A Minibinder Against an 8-oxo-dGTP Diphosphatase, Edit by Edit

The target is the 8-oxo-dGTP diphosphatase of Amedibacterium intestinale, possibly a single domain of it: MKTIDIVCGVIKTEKGYLIGQRKSNVHDGMWEFPGGKVENQETKEEALIREFKEELGIEIKVLGALCSIHDVREDCILHVCAYVCKWIKGDIHLHAHHKLCFVEAKDLYQYAFEEADKDILDAVNALERGKEYEENRGKKGIT
The binder is a 75-residue minibinder, and the starting design reads: MPYIYLVIIKRRDTGAVLYRDIVSDEEDAERFLNALRRLGISEEVVEIAREELASGVFPIPIYVGDYVIVQIKIN

Predicted structure:
Amino acid sequence: MKTIDIVCGVIKTEKGYLIGQRKSNVHDGMWEFPGGKVENQETKEEALIREFKEELGIEIKVLGALCSIHDVREDCILHVCAYVCKWIKGDIHLHAHHKLCFVEAKDLYQYAFEEADKDILDAVNALERGKEYEENRGKKGIT
Amino acid sequence: MPYIYLVIIKRRDTGAVLYRDIVSDEEDAERFLNALRRLGISEEVVEIAREELASGVFPIPIYVGDYVIVQIKIN
Repeated sequence: MKTIDIVCGVIKTEKGYLIGQRKSNVHDGMWEFPGGKVENQETKEEALIREFKEELGIEIKVLGALCSIHDVREDCILHVCAYVCKWIKGDIHLHAHHKLCFVEAKDLYQYAFEEADKDILDAVNALERGKEYEENRGKKGIT
Repeated sequence: MPYIYLVIIKRRDTGAVLYRDIVSDEEDAERFLNALRRLGISEEVVEIAREELASGVFPIPIYVGDYVIVQIKIN
């Protein structure tokens, strides 16, 4: 059984987290964090940068790993690796998705994601809770 | 084993917990892995789960058949 490396990028903007509605024969209309398969001899970061350029027309910087998931299919294992990314420049173009949304972390659960992607939603919300905790410590002078 | 894990096997459709334990040594690990085998999970996937217990990386949930396998490092 072969393993297929898949990368996806989590980008927060002032309007929320960037998600896209899939346009494909498989799971058409489901929502996702943009990404794709790691191809050829590229690294996961190179694949993610390439996918965002191809699918959305934007340049990104990969900041760090967020979480991973094993999704075992009949003939393969999908190793999904989610990364926190930063939008560097460019204007978004819809090359690969029906549409895009910017969504607050707490509202992500209202969208139809694949079951395995719920772990990515949980990781995003954990990030937000961590940031809120650190921000509150700073405001109150907690050491 | 250098790390301690909370391991959980759940049904995907209901969230029902079928197995929950602390894995702190090889005996604990084998009990967990045997629980996977009793559910009909392939040795290839069982080996992935075993490797995760040794790696020290963050938990990587495994979605397989009717189950999801969660391994949470607690140290």

Enzymes of this kind break down an oxidized form of the DNA building block dGTP. Every structure and every effect on binding described here is computed by a prediction model, not measured at the bench.

The site centers on a target strand, with Ser68, Ile69, His70, Asp71 and Val72 all contacted by the starting design. To one side lie Glu115, Ala116 and the helix residue Asp119; Met1, in a loop, is also within reach. The surface is mixed: greasy at Ile69 and Val72, polar at Ser68 and His70, acidic at Asp71, Glu115 and Asp119.

The binder meets this strand with its own third strand, residues 60 to 64. The backbones of Pro61 and Tyr63 hydrogen-bond with the target strand, at His70 and, for Tyr63, also at Val72. The side chain of Tyr63 packs among Ile69, Asp71, Glu115, Ala116 and Asp119 and hydrogen-bonds to Asp119. The second helix adds Glu44 against Met1, Val45 against Val72, Ile48 against His70, and Glu52, which hydrogen-bonds to His70. From a loop, Arg12 forms a salt bridge with Glu115. This starting design is the first current lead.

The first variant carries I62L + V64H, both on the third strand. Its predicted binding is reduced, and the current lead stays. In the lead, Ile62 packs on His70 and Val64 on Val72. The model does not place the variant reliably, so no new contacts can be read. One plausible reason is that histidine brings a polar ring to a spot where valine offers a greasy surface to Val72, though the two edits are not separated.

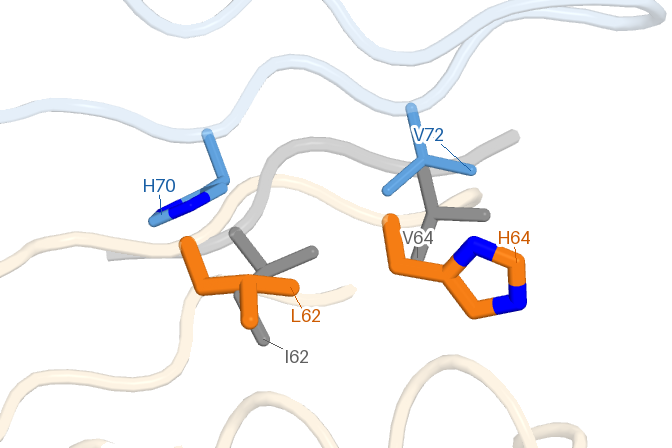
Close-up of I62L and V64H near the target's His70 and Val72, with the old side chains gray, the new ones orange and the target's residues blue. Dashes in these pictures mark polar contacts in a single prediction; the text follows the consensus of the predictions, so the two can differ.

The next variant combines R12W in the loop with E52H on the second helix. It is predicted to bind worse than the current lead, which is kept. Arg12 pairs with the target's Glu115 through opposite charges, and Glu52 hydrogen-bonds to His70. The variant has no dependable modelled position. Tryptophan is uncharged and cannot keep the salt bridge, which may contribute, but the share owed to each edit is unknown.

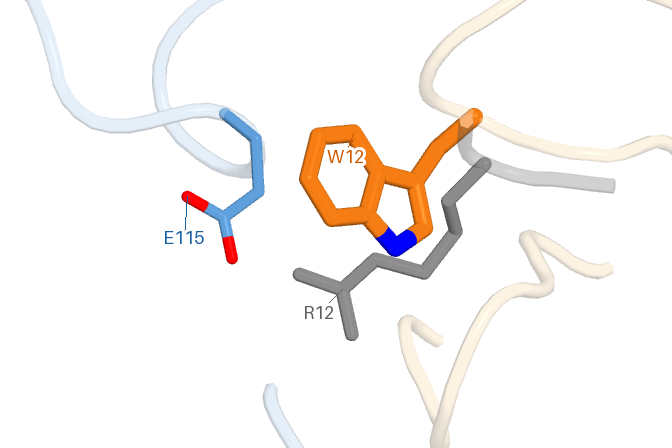
Close-up of R12W near the target's Glu115.

A single edit follows, E52D on the second helix. The model rates this variant less likely to bind, and the current lead is unchanged. Glu52 hydrogen-bonds to His70 of the target. Aspartate has the same charge on a side chain one carbon shorter, so a likely explanation is that it reaches His70 less well. The variant's own placement is too uncertain to confirm this.

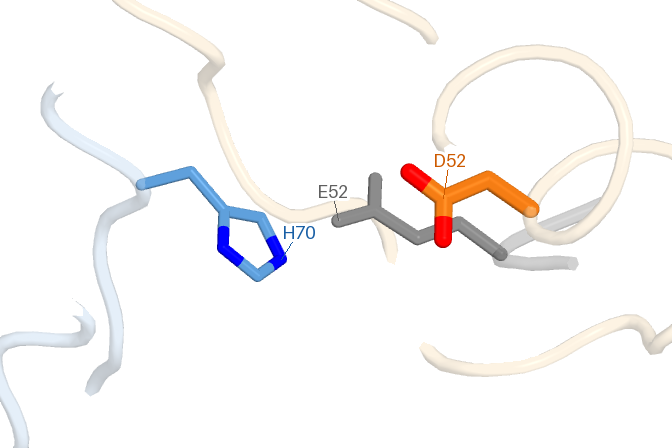
Close-up of E52D near the target's His70.

The variant E44W + V64Y puts a large aromatic residue on the second helix and another on the third strand. Predicted binding is weaker, and the lead is not replaced. Glu44 packs on Met1 in the lead, while Val64 packs on Val72. With no trustworthy pose for the variant, the contacts cannot say which edit does the harm. Both new side chains are much bulkier than the old ones, and crowding is a reasonable guess.

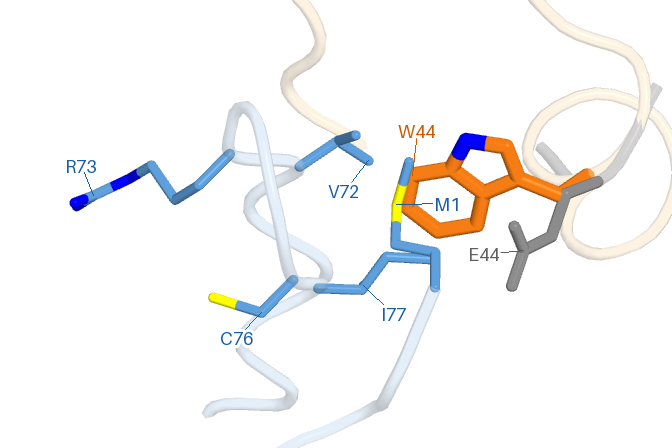
Close-up of E44W near the target's Met1, Val72, Arg73, Cys76 and Ile77, with the variant laid onto the earlier design's pose.

V45Y, again on the second helix, is tried alone. The result is a predicted loss of binding, so the current lead stands. Val45 is a compact, greasy side chain packed on the target's Val72. Tyrosine is larger and carries a hydroxyl group, and it probably does not fit in valine's place. The model gives no settled arrangement for it, so this remains an inference from size and polarity.

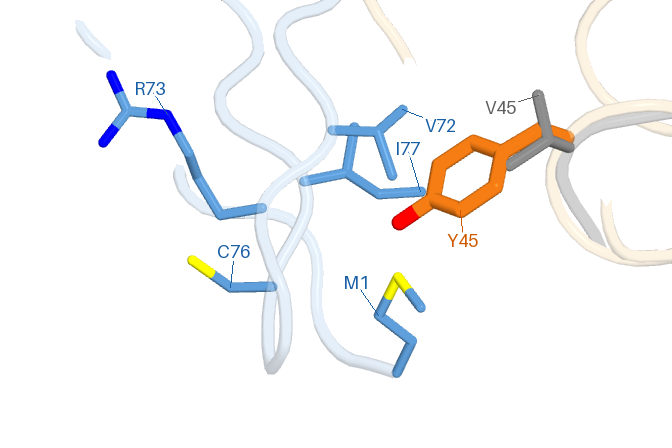
Close-up of V45Y near the target's Met1, Val72, Arg73, Cys76 and Ile77, with the variant laid onto the earlier design's pose.

One helical turn further on, I48R is also tested by itself. This variant is predicted to bind worse, and the current lead is retained. Ile48 packs its greasy side chain on the target's His70. Arginine is longer and positively charged, and losing that greasy contact is the likeliest cost. What arginine would touch instead cannot be told, because the model is unsure where the variant sits.

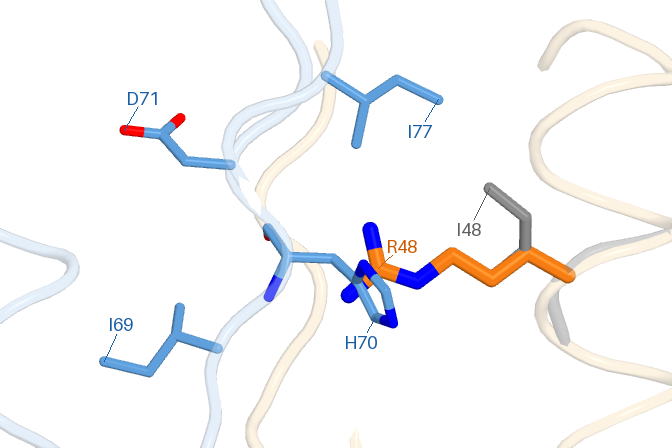
Close-up of I48R near the target's Ile69, His70, Asp71 and Ile77, with the variant laid onto the earlier design's pose.

R12K + E52D pairs a loop edit with a helix edit already seen alone. Predicted binding is reduced relative to the current lead, which remains in place. Lysine keeps the positive charge that Arg12 presents to Glu115, while aspartate again shortens the residue that hydrogen-bonds to His70. Since E52D by itself is also predicted to weaken binding, it could account for the result. The effect of lysine stays open, and the variant's contacts are not resolved.

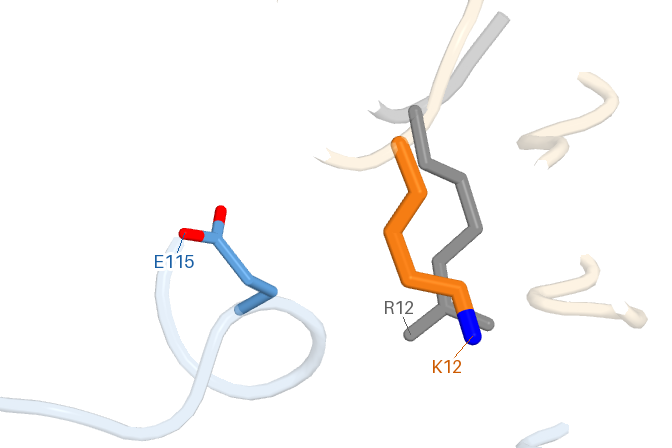
Close-up of R12K near the target's Glu115.

In the variant I4T + F58W, one edit falls on the first strand and the other in the loop just before the third strand. It is predicted to bind better, and it becomes the current lead. Residue 4 has no steady contact with the target before or after. Phe58 has none either, but Trp58 lightly contacts Leu66 and Cys67. Ile60 meanwhile loses its packing on His70. The larger aromatic surface of tryptophan may help, but the edits were made together and the new contact is slight, so the gain cannot be assigned.

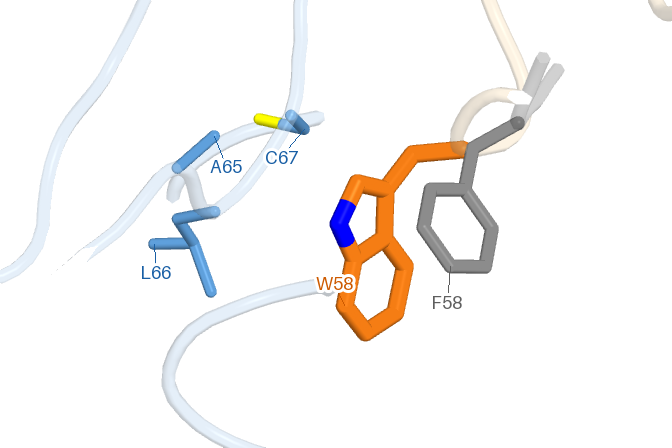
Close-up of F58W near the target's Ala65, Leu66 and Cys67.

E52L returns to the second helix as a single edit. Its predicted binding is weaker than that of the current lead, which is kept. Glu52 now both packs on His70 and hydrogen-bonds to it. Leucine is similar in size but has no polar group, so it cannot make that hydrogen bond, and this is the simplest reading of the loss. The model offers no firm placement to check it against.

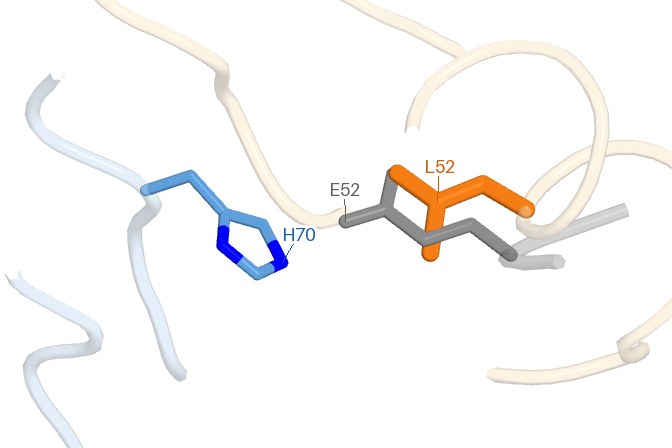
Close-up of E52L near the target's His70.

W58I + Y63H changes the loop and the middle of the contacting strand together. The variant is less likely to bind, by the model, and the current lead is not displaced. Here the contacts can be read. Ile58 has no steady contact, where Trp58 had a light one. His63 keeps the backbone hydrogen bonds to His70 and Val72 and the side-chain bond to Asp119, but no longer packs on Asp71, Glu115 or Asp119. Ile60 gains packing on Ser68, Ile69 and His70, while Arg12 loses its salt bridge with Glu115, Ile48 its packing on His70 and Pro61 its packing on Ile69. Histidine's smaller ring may cover less of the target, though either edit could be responsible.

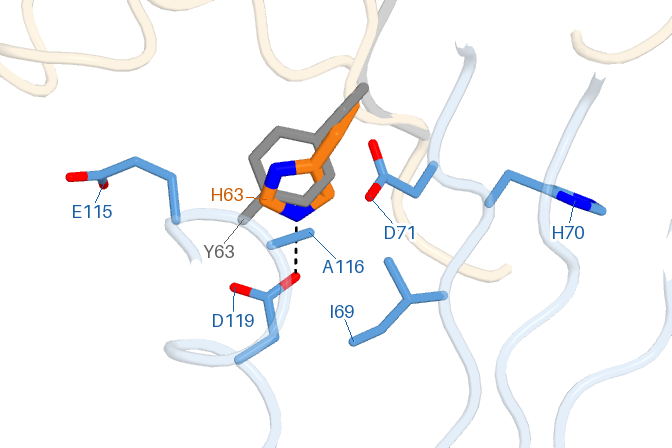
Close-up of Y63H near the target's Ile69, His70, Asp71, Glu115, Ala116 and Asp119.

The variant E44L + Y63E brings a large predicted loss, and the current lead stays. In that lead, Glu44 makes only light contact with Met1 and Ile77, whereas Tyr63 is packed among five target residues and hydrogen-bonded to Asp119. Glutamate at position 63 would put a negative charge near Asp71, Glu115 and Asp119, where repulsion is to be expected. That is a likely reason, but the pose is unreliable and the leucine edit is not tested apart.

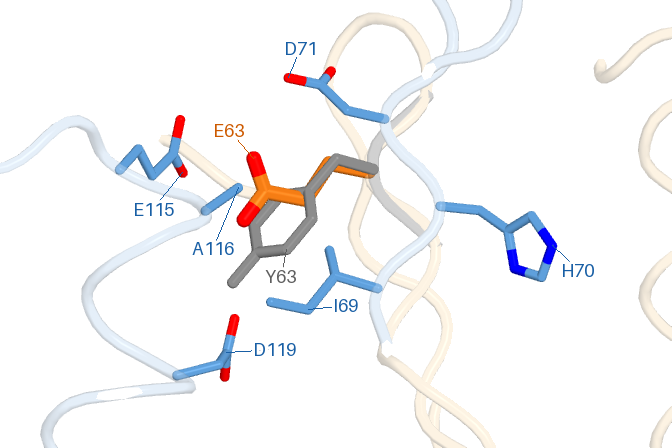
Close-up of Y63E near the target's Ile69, His70, Asp71, Glu115, Ala116 and Asp119, with the variant laid onto the earlier design's pose.

R12F + I60L edits the loop and the start of the third strand. It is predicted to bind far worse, leaving the lead as it was. Arg12 holds its salt bridge with Glu115, and Ile60 lightly contacts Ser68 and His70. Phenylalanine has no charge to offer Glu115, which may matter. Leucine is so close to isoleucine in character that the contacts do not explain a drop of this size, and no confident position is modelled for the variant.

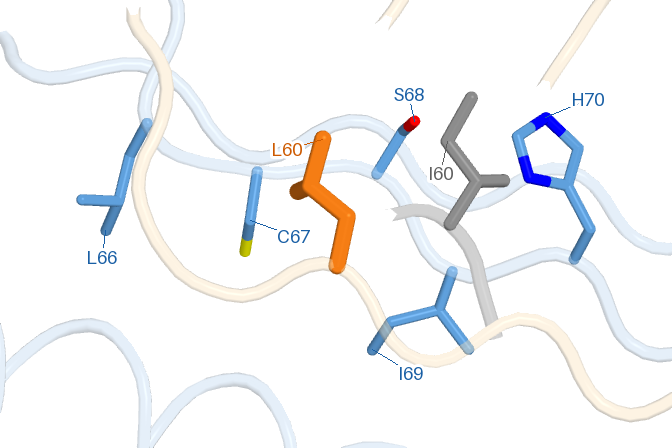
Close-up of I60L near the target's Leu66, Cys67, Ser68, Ile69 and His70.

With E52L + W58I, the helix and the loop change at once. Predicted binding is greatly reduced, and the current lead holds. Glu52 gives up its hydrogen bond to His70, and Trp58 its light touch on Leu66 and Cys67. E52L alone already lowers predicted binding, so it probably contributes here. The larger drop hints that W58I adds to the harm, but no resolved pose supports that.

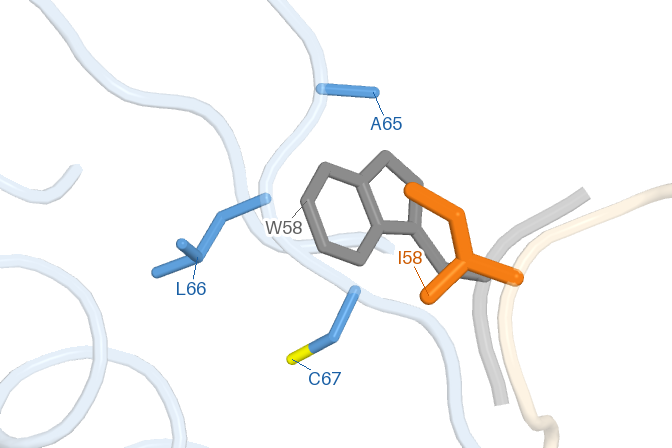
Close-up of W58I near the target's Ala65, Leu66 and Cys67.

E52S + Y63R is next, on the helix and the strand. The model predicts weaker binding, and the lead is kept. Ser52 makes no steady contact, so the interaction with His70 is gone. Arg63 is busy: it forms salt bridges with Glu115 and Asp119, hydrogen-bonds to the backbone of Glu115, and keeps its own backbone bonds to His70 and Val72. Arg12 gains a salt bridge with Asp71. Even so, the packing of Tyr63 on Ile69, Asp71 and Asp119 is lost. It seems that opposite charges do not make up for what the two edits remove together.

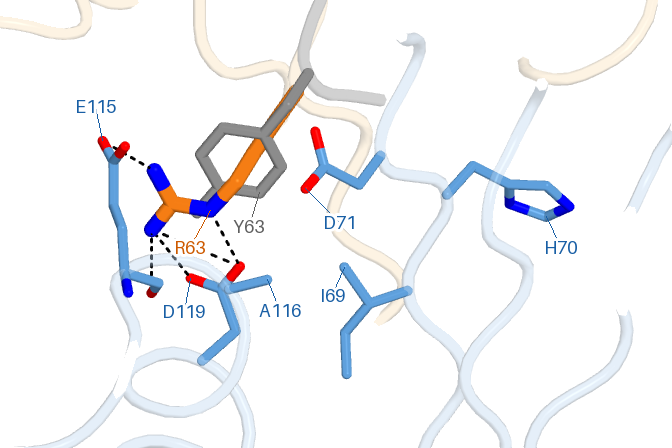
Close-up of Y63R near the target's Ile69, His70, Asp71, Glu115, Ala116 and Asp119.

The variant E44K + Y63Q is predicted to bind far worse, so the current lead continues. Glu44 has only its light contact with Met1 and Ile77 to lose, while Tyr63 has its broad packing and its bond to Asp119. Glutamine is polar but has no aromatic ring, and the missing ring is a plausible cause. The variant's position is not well determined, and the lysine edit may also play a part.

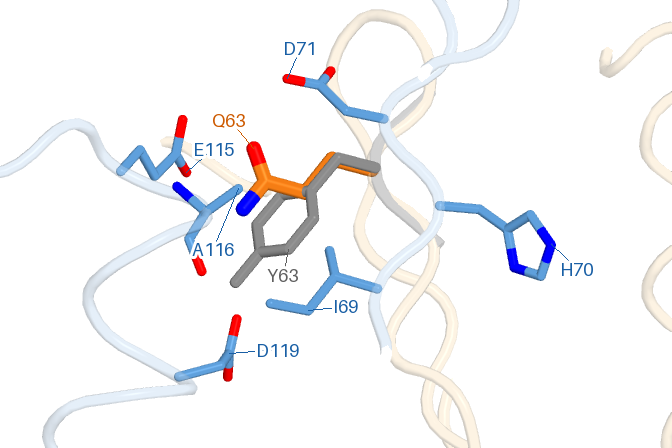
Close-up of Y63Q near the target's Ile69, His70, Asp71, Glu115, Ala116 and Asp119, with the variant laid onto the earlier design's pose.

I60Q + Y63N places two polar amides on the third strand. A large predicted loss results, and the lead does not change. Ile60 touches Ser68 and His70 lightly, and Tyr63 makes the extensive contacts already described. Asparagine is smaller than tyrosine and has no ring, so it probably cannot cover the same surface. Neither edit is isolated, and the model reaches no clear arrangement.

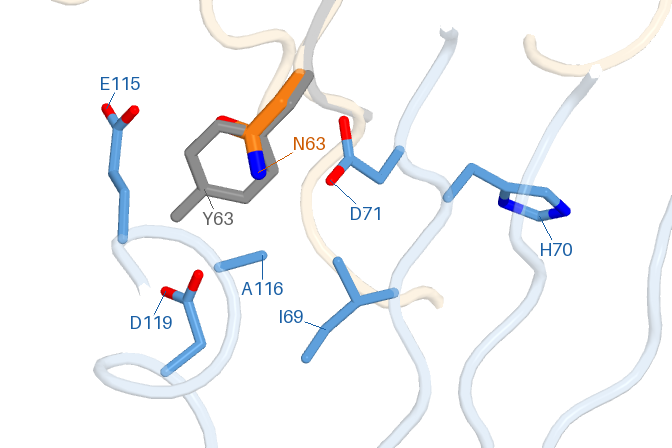
Close-up of Y63N near the target's Ile69, His70, Asp71, Glu115, Ala116 and Asp119, with the variant laid onto the earlier design's pose.

P61I is a single edit in the third strand. Predicted binding is much stronger, and this variant becomes the current lead. Pro61 hydrogen-bonds through its backbone with His70 and packs on Ile69 and Asp119. Ile61 keeps the bond to His70, adds one to Ser68, and still packs on Asp119. Glu52 gains a hydrogen bond to Ser68. On the other side of the ledger, Arg12 loses its salt bridge with Glu115, and Tyr63 its packing on Asp71 and Glu115. Proline has no backbone N–H to give to a hydrogen bond and isoleucine has one, which probably underlies the gain.

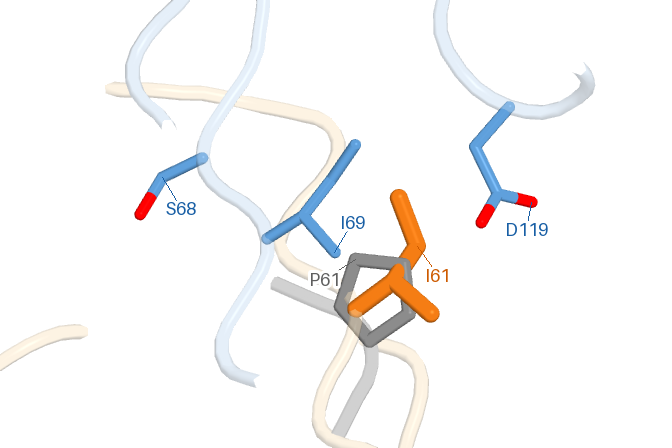
Close-up of P61I near the target's Ser68, Ile69 and Asp119.

The variant E51N + P59I edits the second helix and the first residue of the third strand. It is predicted to bind better, and it takes over as the current lead. Residue 51 has no steady target contact in either form. Pro59 has a backbone hydrogen bond with Ser68 and packs on Cys67; Ile59 keeps both, adds a backbone bond to Leu66, and packs on Ala123. Trp58 now packs on Leu66, Ala126 and Leu127. Replacing proline again restores a backbone N–H, the likeliest source of the gain, although E51N is not ruled out.

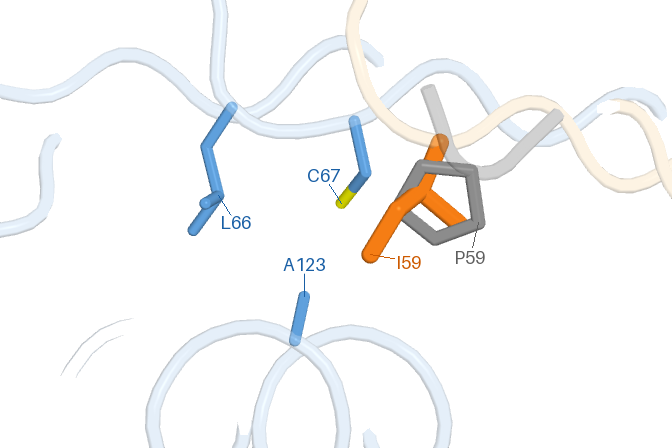
Close-up of P59I near the target's Leu66, Cys67 and Ala123.

I59R + I60H swaps two neighboring greasy residues for polar ones. The variant is predicted to bind worse, and the current lead is retained. Arg59 keeps its backbone bond to Ser68 and its packing on Ala123, but loses the backbone bond to Leu66 and the packing on Cys67. His60 packs on Ser68 and His70 and hydrogen-bonds to His70, more than Ile60 manages. Glu52 loses its bond to Ser68. Charged arginine probably suits the greasy surroundings of position 59 less well than isoleucine, but the edits are not separated.

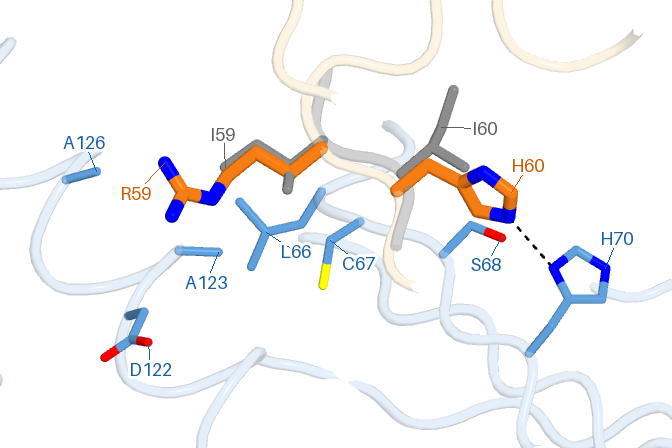
Close-up of I59R and I60H near the target's Leu66, Cys67, Ser68, His70, Asp122, Ala123 and Ala126.

The best design overall is therefore the E51N + P59I variant, which also carries I4T, F58W and P61I, and is predicted to bind far better than the starting design: MPYTYLVIIKRRDTGAVLYRDIVSDEEDAERFLNALRRLGISEEVVEIARNELASGVWIIIIYVGDYVIVQIKIN

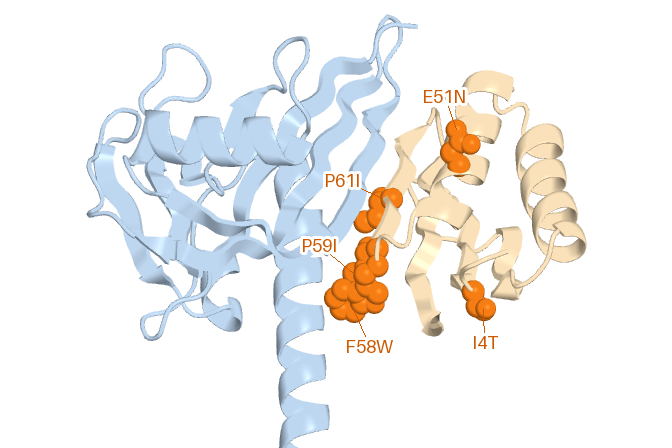
The whole final complex, with the target pale blue, the binder pale orange, and the side chains that differ from the start shown as orange spheres.

What the predictions favor for this target is, above all, a binder strand that hydrogen-bonds, backbone to backbone, with the target strand from Leu66 to Val72. Positions 59, 61 and 63 carry those bonds. At 61, isoleucine is clearly favored over proline, since that edit was tested alone. At 59 the same preference is likely, and arginine there looks unfavorable, but both results come from paired edits.

Position 63 appears to need tyrosine, whose ring packs on Ile69 and Asp119 and whose side chain hydrogen-bonds to Asp119. Histidine, glutamate, arginine, glutamine and asparagine all accompany predicted losses, each alongside a different second edit, so the pattern is consistent but not proven for any one of them.

On the second helix, position 52 needs glutamate to reach Ser68 and His70: aspartate and leucine each weaken predicted binding alone. Positions 45 and 48 call for greasy side chains, with valine favored over tyrosine at 45 and isoleucine over arginine at 48. Keeping Glu44 against Met1, Ile62 against His70 and Val64 against Val72 is also sensible, though edits there were only tried in pairs.

At position 58, tryptophan is a good choice for the greasy patch of Leu66, Ala126 and Leu127, while isoleucine appears only in variants that lose predicted binding. The salt bridge from Arg12 to Glu115 seems dispensable, because the large predicted gain from P61I comes even as that bridge is lost. The things to avoid are prolines where the strand could hydrogen-bond, charge set against greasy surface, and trading Tyr63 for extra salt bridges.